# Nanobody replacements against an AAA family ATPase

The target is an AAA family ATPase from uncultured Rikenella sp.

Target sequence: MIHRTLEDKLRQLATKYPFVTITGPRQSGKSTLAEMTFPDYHRVSLEDLDNRAFAAEDPRGFIATYPARTIIDEVQRVPSLLSYLQTHADRERQTGMYILTGSQNTELMEAVDQS

Starting nanobody, numbered sequentially along the chain: QVQLQESGGGLVQAGGSLRLSCAASGSLGEDFDFDWDRQAPGKQRELVATIYKKPGMSYADSVKGRFTISRDNAKNTVYLQMNSLKPEDTAVYYCNAFDLRSPAILIVYWGQGTQVTVSS

All structures and binding outcomes here come from computational prediction, not from measurement.

## L106A/V108G

What happens when L106A/V108G shrinks two side chains in the binder's CDR3?

Prediction: The mutant ranks level with the starting design, which remains the parent sequence, the best so far. A106 loses target V20 but still touches L13 and Y17. Backbone hydrogen bonds persist from binder 106 to target F19 and T21, and from binder 108 to target T21 and T23. This strand-like pairing needs no side chains, which may explain the tolerance.

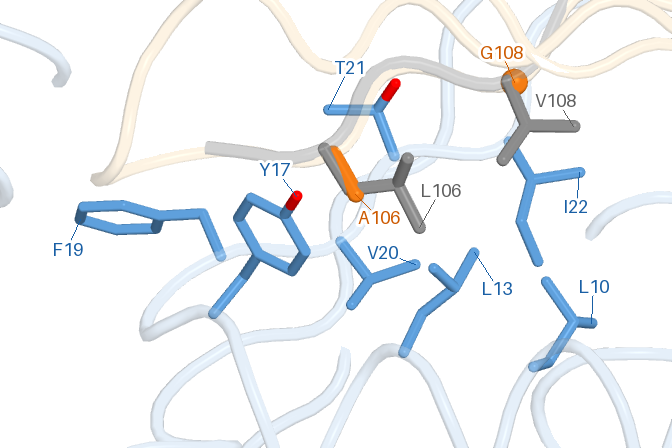
L106A/V108G near target L13, Y17 and F19 to I22, with old side chains gray, new ones orange and target residues blue. The close-ups each come from a single predicted structure, whose polar contacts are dashed; the text goes by what most predictions agree on, which may be fewer bonds.

## F98L/S102L

How does the binder fare with two new CDR3 leucines, F98L/S102L?

Prediction: It ranks far worse and is dropped. In the parent sequence, F98 rests against target K9 and L13, while S102 only grazes Y17. The mutant cannot be placed reliably on the target. Losing the aromatic ring may matter, but the replacements cannot be judged separately.

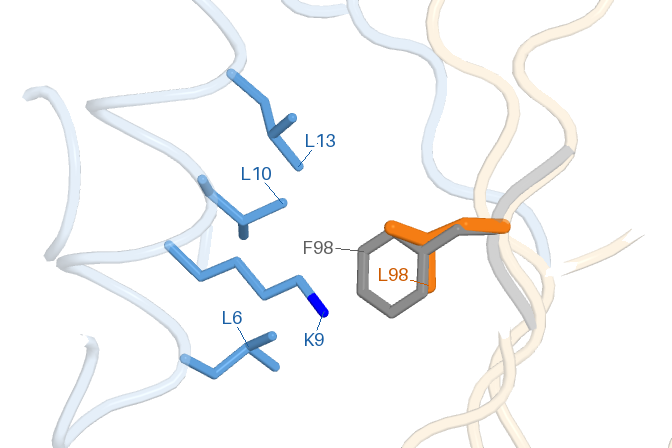
F98L, overlaid on the parent sequence's pose, near target L6, K9, L10 and L13.

## L106M

Can methionine stand in for leucine in CDR3, as L106M?

Prediction: Binding is expected to weaken, so leucine stays. M106 keeps the backbone bonds and touches target L13 and Y17, but loses V20. Elsewhere, binder R45 loses its backbone bond to target L6. Both losses also occur with L106A/V108G at no cost, so they do not fully explain this result.

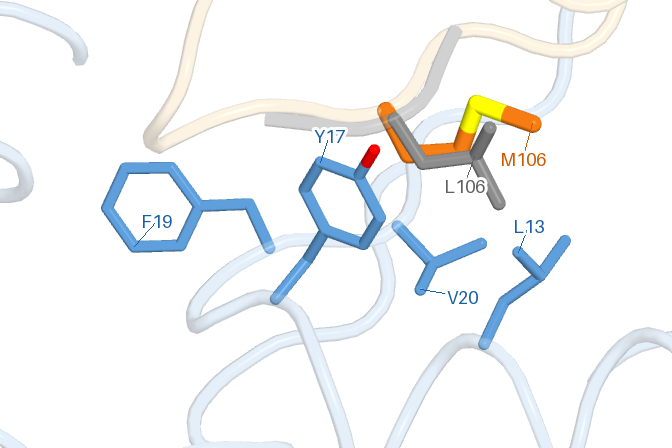
L106M beside target L13, Y17, F19 and V20.

## L106D

What does a negative charge do at the same position, with L106D?

Prediction: This mutant ranks far worse, has no dependable binding geometry, and is discarded. Leucine lies among target L13, Y17 and V20. Aspartate would probably have to shed water in this largely nonpolar patch with no positive partner to compensate.

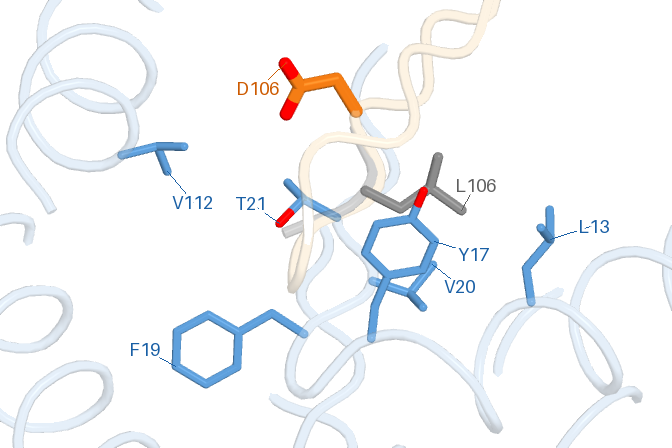
L106D, overlaid on the parent sequence's pose, near target L13, Y17, V20 and their neighbors.

## A104R

What follows when A104R puts a long, positive side chain into CDR3?

Prediction: The replacement is predicted to strengthen binding, and the mutant becomes the parent sequence. Alanine offers a backbone hydrogen bond to target F19. Arginine keeps it, touches P18, forms a salt bridge with D90 and hydrogen-bonds to S115. Its reach and charge probably recruit polar partners that alanine cannot.

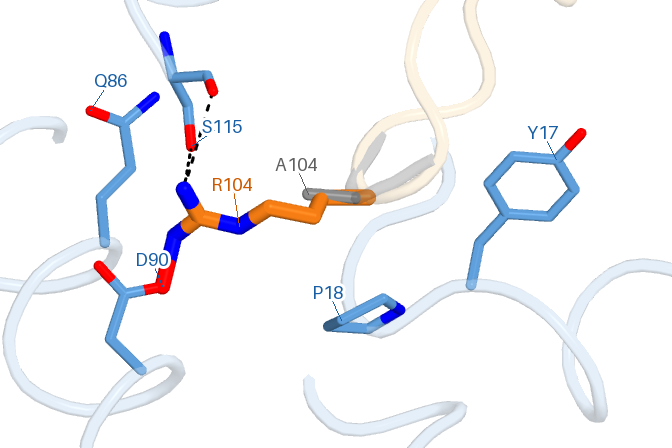
A104R with target Y17, P18, Q86, D90 and S115.

## S58E/L106A

How does S58E in CDR2 combine with L106A in CDR3?

Prediction: The pair ranks better and joins A104R in the parent sequence. Binder position 58 trades contact with target I2 for a salt bridge with R4. A106 gives up target V20 but gains a backbone hydrogen bond to T21, while binder L100 settles against target L13 and Y17. Charge pairing and repacking could both contribute, and neither replacement is tested alone.

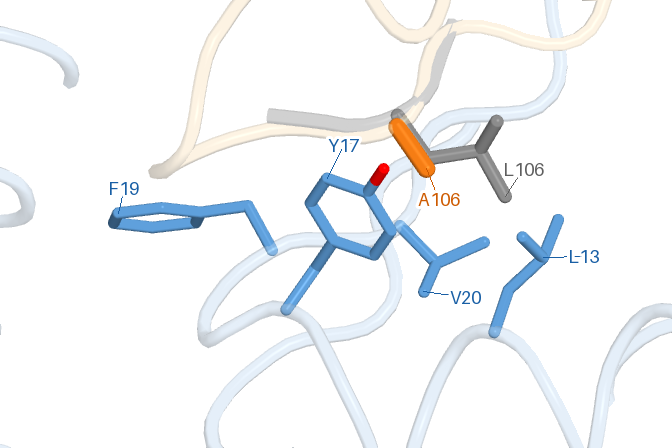
L106A beside target L13, Y17, F19 and V20.

## Y109F

Does removing a CDR3 hydroxyl with Y109F matter?

Prediction: The ranking is essentially unchanged, and tyrosine is retained. Y109 touches target T23 and T106, whereas F109 touches only T23. Binder R104 and I105 pick up contacts with target V112 and L108, respectively. The hydroxyl appears dispensable.

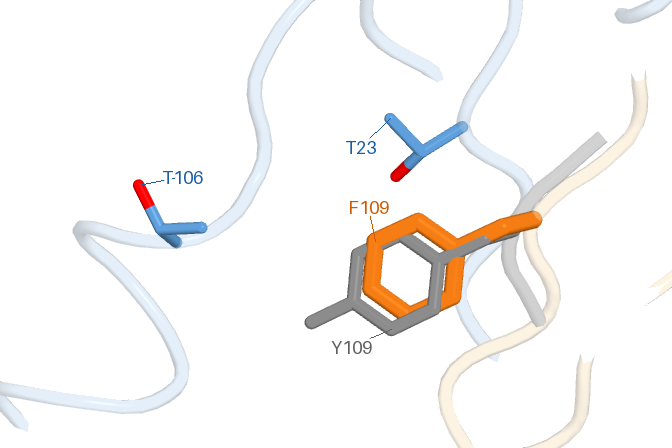
Y109F with target T23 and T106.

## E58R/L100A

What if E58R reverses the CDR2 charge while L100A shortens a CDR3 side chain?

Prediction: Binding is predicted to weaken greatly, and neither replacement is kept. The salt bridge to target R4 disappears, and R58 finds no lasting partner. A100 still touches target Y17 but no longer reaches L13. Charge repulsion and lost hydrophobic contact are both plausible causes, and this mutant cannot separate them.

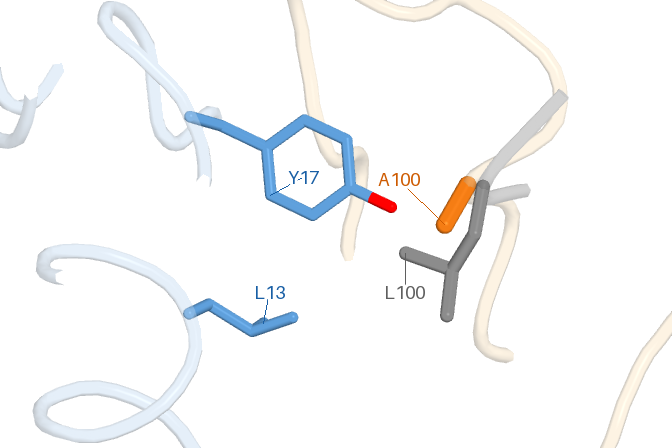
L100A with target L13 and Y17.

## S102G

What is the effect of removing a CDR3 side chain with S102G?

Prediction: The mutant ranks alongside the parent sequence, which stands. S102 hydrogen-bonds to target D113, while glycine merely brushes D113 and Y17. Binder L100 gains a backbone hydrogen bond to target Y17, but binder D99 approaches the like-charged target E110. These changes may offset one another, or simply matter little.

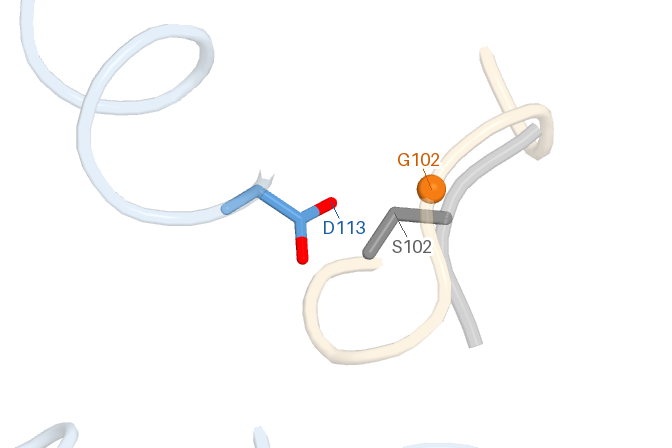
S102G near target D113.

## F98W

How does a larger aromatic ring, F98W, suit CDR3?

Prediction: It makes no appreciable difference, and phenylalanine stays. W98 keeps the contacts with target L6, K9 and L13 and adds L10. However, binder L100 loses target Y17, and binder A106 loses a hydrogen bond to target T21. The helix face seems to accommodate tryptophan without rewarding its bulk.

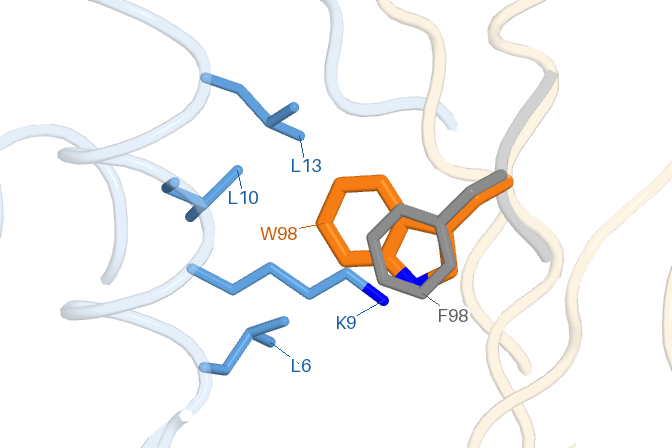
F98W against target L6, K9, L10 and L13.

## L100Y/P103E

What comes of adding a ring and an acid to CDR3 with L100Y/P103E?

Prediction: The pair ranks on a par with the parent sequence and is not adopted. Y100 covers target L13 and Y17 as leucine does. P103 only skims target K16, Y17 and P18, and glutamate skims the last two without pairing with K16. Both replacements apparently leave the local interactions much as they are.

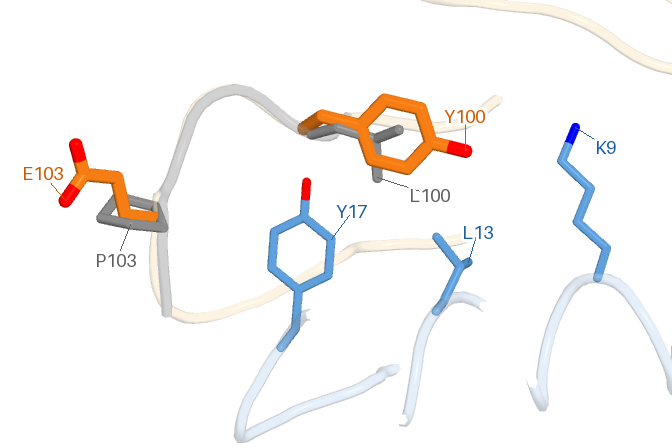
L100Y/P103E near target K9, L13 and Y17.

## P103K

What about a positive charge at that CDR3 position, with P103K?

Prediction: Binding is expected to hold steady, and proline remains. Lysine, like proline, makes only glancing contact with target Y17 and P18. The side chain probably faces mostly water, where its charge has little influence.

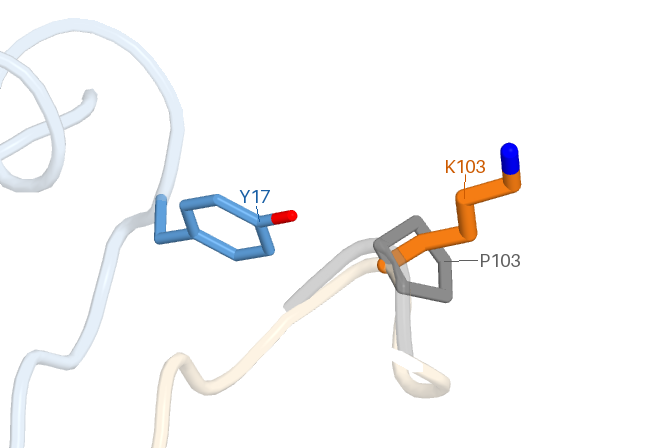
P103K near target Y17.

## F98Y

What does adding a hydroxyl to the CDR3 ring do, as F98Y?

Prediction: This mutant ranks better and becomes the parent sequence. Y98 stays against target K9 and L13 but leaves L6. In the binder framework, Q44 gains contact with target T5, R45 regains its backbone bond to target L6, and W110 hydrogen-bonds to target S28. The hydroxyl has no evident partner, so the benefit may come from a subtle reseating of the binder.

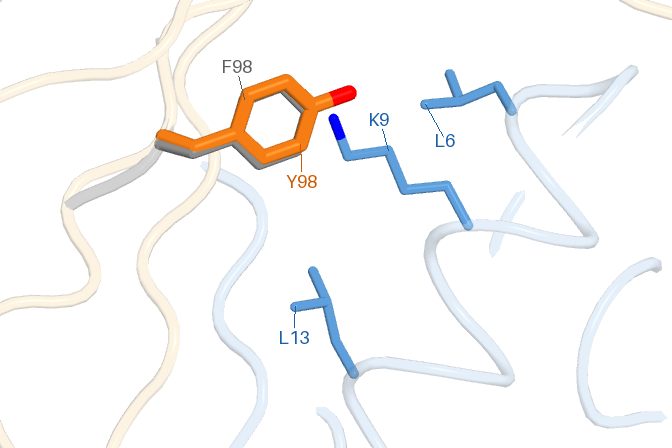
F98Y with target L6, K9 and L13.

## Y98E

With target K9 so close, how does an acid in CDR3, Y98E, perform?

Prediction: The replacement is predicted to weaken binding, so tyrosine stays. E98 forms a salt bridge with target K9 but loses L13. The hydrogen bonds from binder R45 to target L6 and from binder W110 to target S28 also disappear. A charge pair apparently cannot replace an aromatic ring lying across this helix.

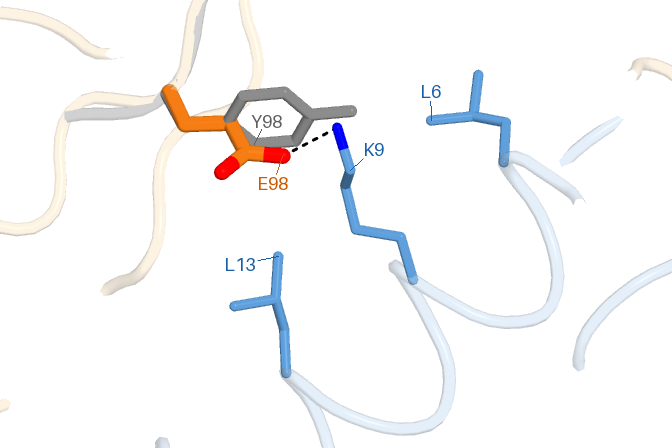
Y98E with target L6, K9 and L13.

## P103I

How does a branched hydrophobic residue, P103I, fare in CDR3?

Prediction: The ranking hardly moves, and the parent sequence carries on. Isoleucine lightly brushes target Y17 and P18, much as proline does. With acidic, basic and nonpolar residues all tolerated, binder position 103 seems peripheral to the interface.

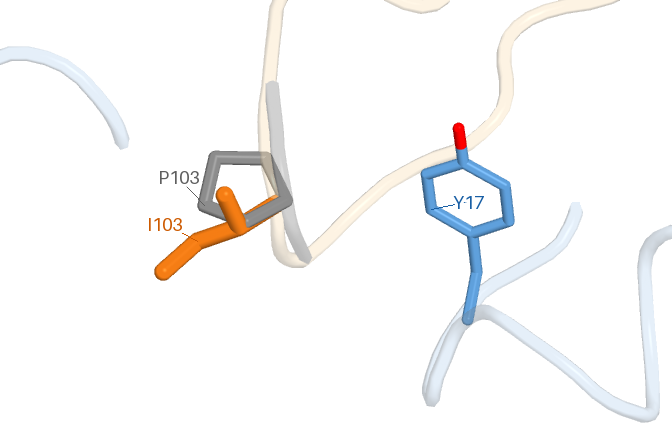
P103I near target Y17.

## Y52R

What happens when Y52R swaps a CDR2 ring for a positive charge?

Prediction: The mutant ranks worse and is set aside. Neither tyrosine nor arginine holds a persistent target contact. Binder L47 loses target H3 and T5, although the salt bridge between binder E58 and target R4, absent from the current parent sequence, returns. The effect may be indirect, and the contacts do not settle its cause.

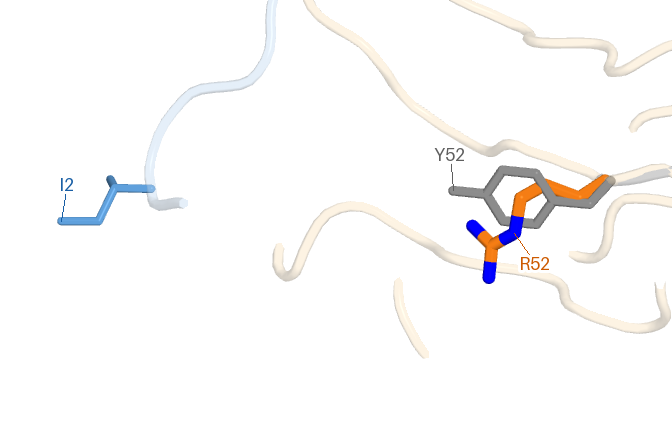
Y52R near target I2.

## The overall best design

The best design carries S58E/F98Y/A104R/L106A. It ranks far better than the start, and its interface is predicted with confidence.

Final sequence: QVQLQESGGGLVQAGGSLRLSCAASGSLGEDFDFDWDRQAPGKQRELVATIYKKPGMEYADSVKGRFTISRDNAKNTVYLQMNSLKPEDTAVYYCNAYDLRSPRIAIVYWGQGTQVTVSS

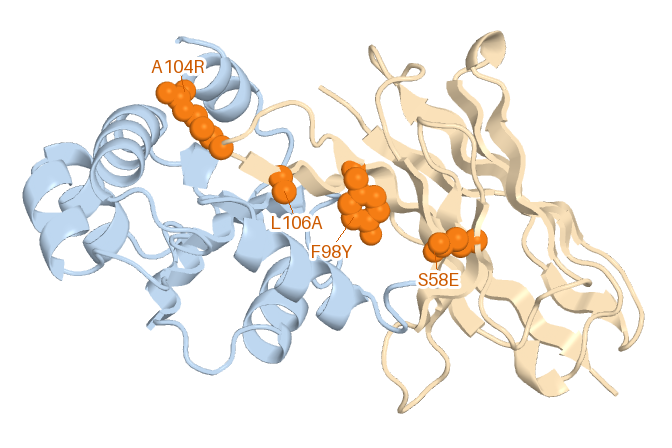
The final complex, with the target pale blue, the binder pale orange and side chains that differ from the start as orange spheres.

## What this target wants from a binder

The predictions favor a CDR3 that pairs backbone to backbone with target F19, T21 and T23, through binder positions 104, 106, 108 and 110. The framework extends this interface: binder R45 and L47 hold the target segment around R4 to L6, and binder W110 lies against target I22, K30 and L33. Binder D35 adds a salt bridge to target K9. These framework residues and D35 are never varied, so their importance is inferred from contacts.

Among binder side chains, the predictions favor an aromatic at 98, preferably tyrosine, against target K9 and L13, and arginine at 104, within reach of target D90. Alanine or leucine suits 106, and leucine or tyrosine at 100 covers target L13 and Y17. Glutamate at 58 belongs to an improving pair, although its salt bridge to target R4 comes and goes. Binder position 103 is permissive, and glycine at 102 and phenylalanine at 109 are tolerated.

The predictions disfavor acids at binder positions 98 and 106, methionine at 106, arginine at 52, and the combinations F98L/S102L and E58R/L100A. Overall, they favor keeping the patch around target L13 covered with aromatic or nonpolar side chains, and adding charge where it reaches a partner without giving up that cover.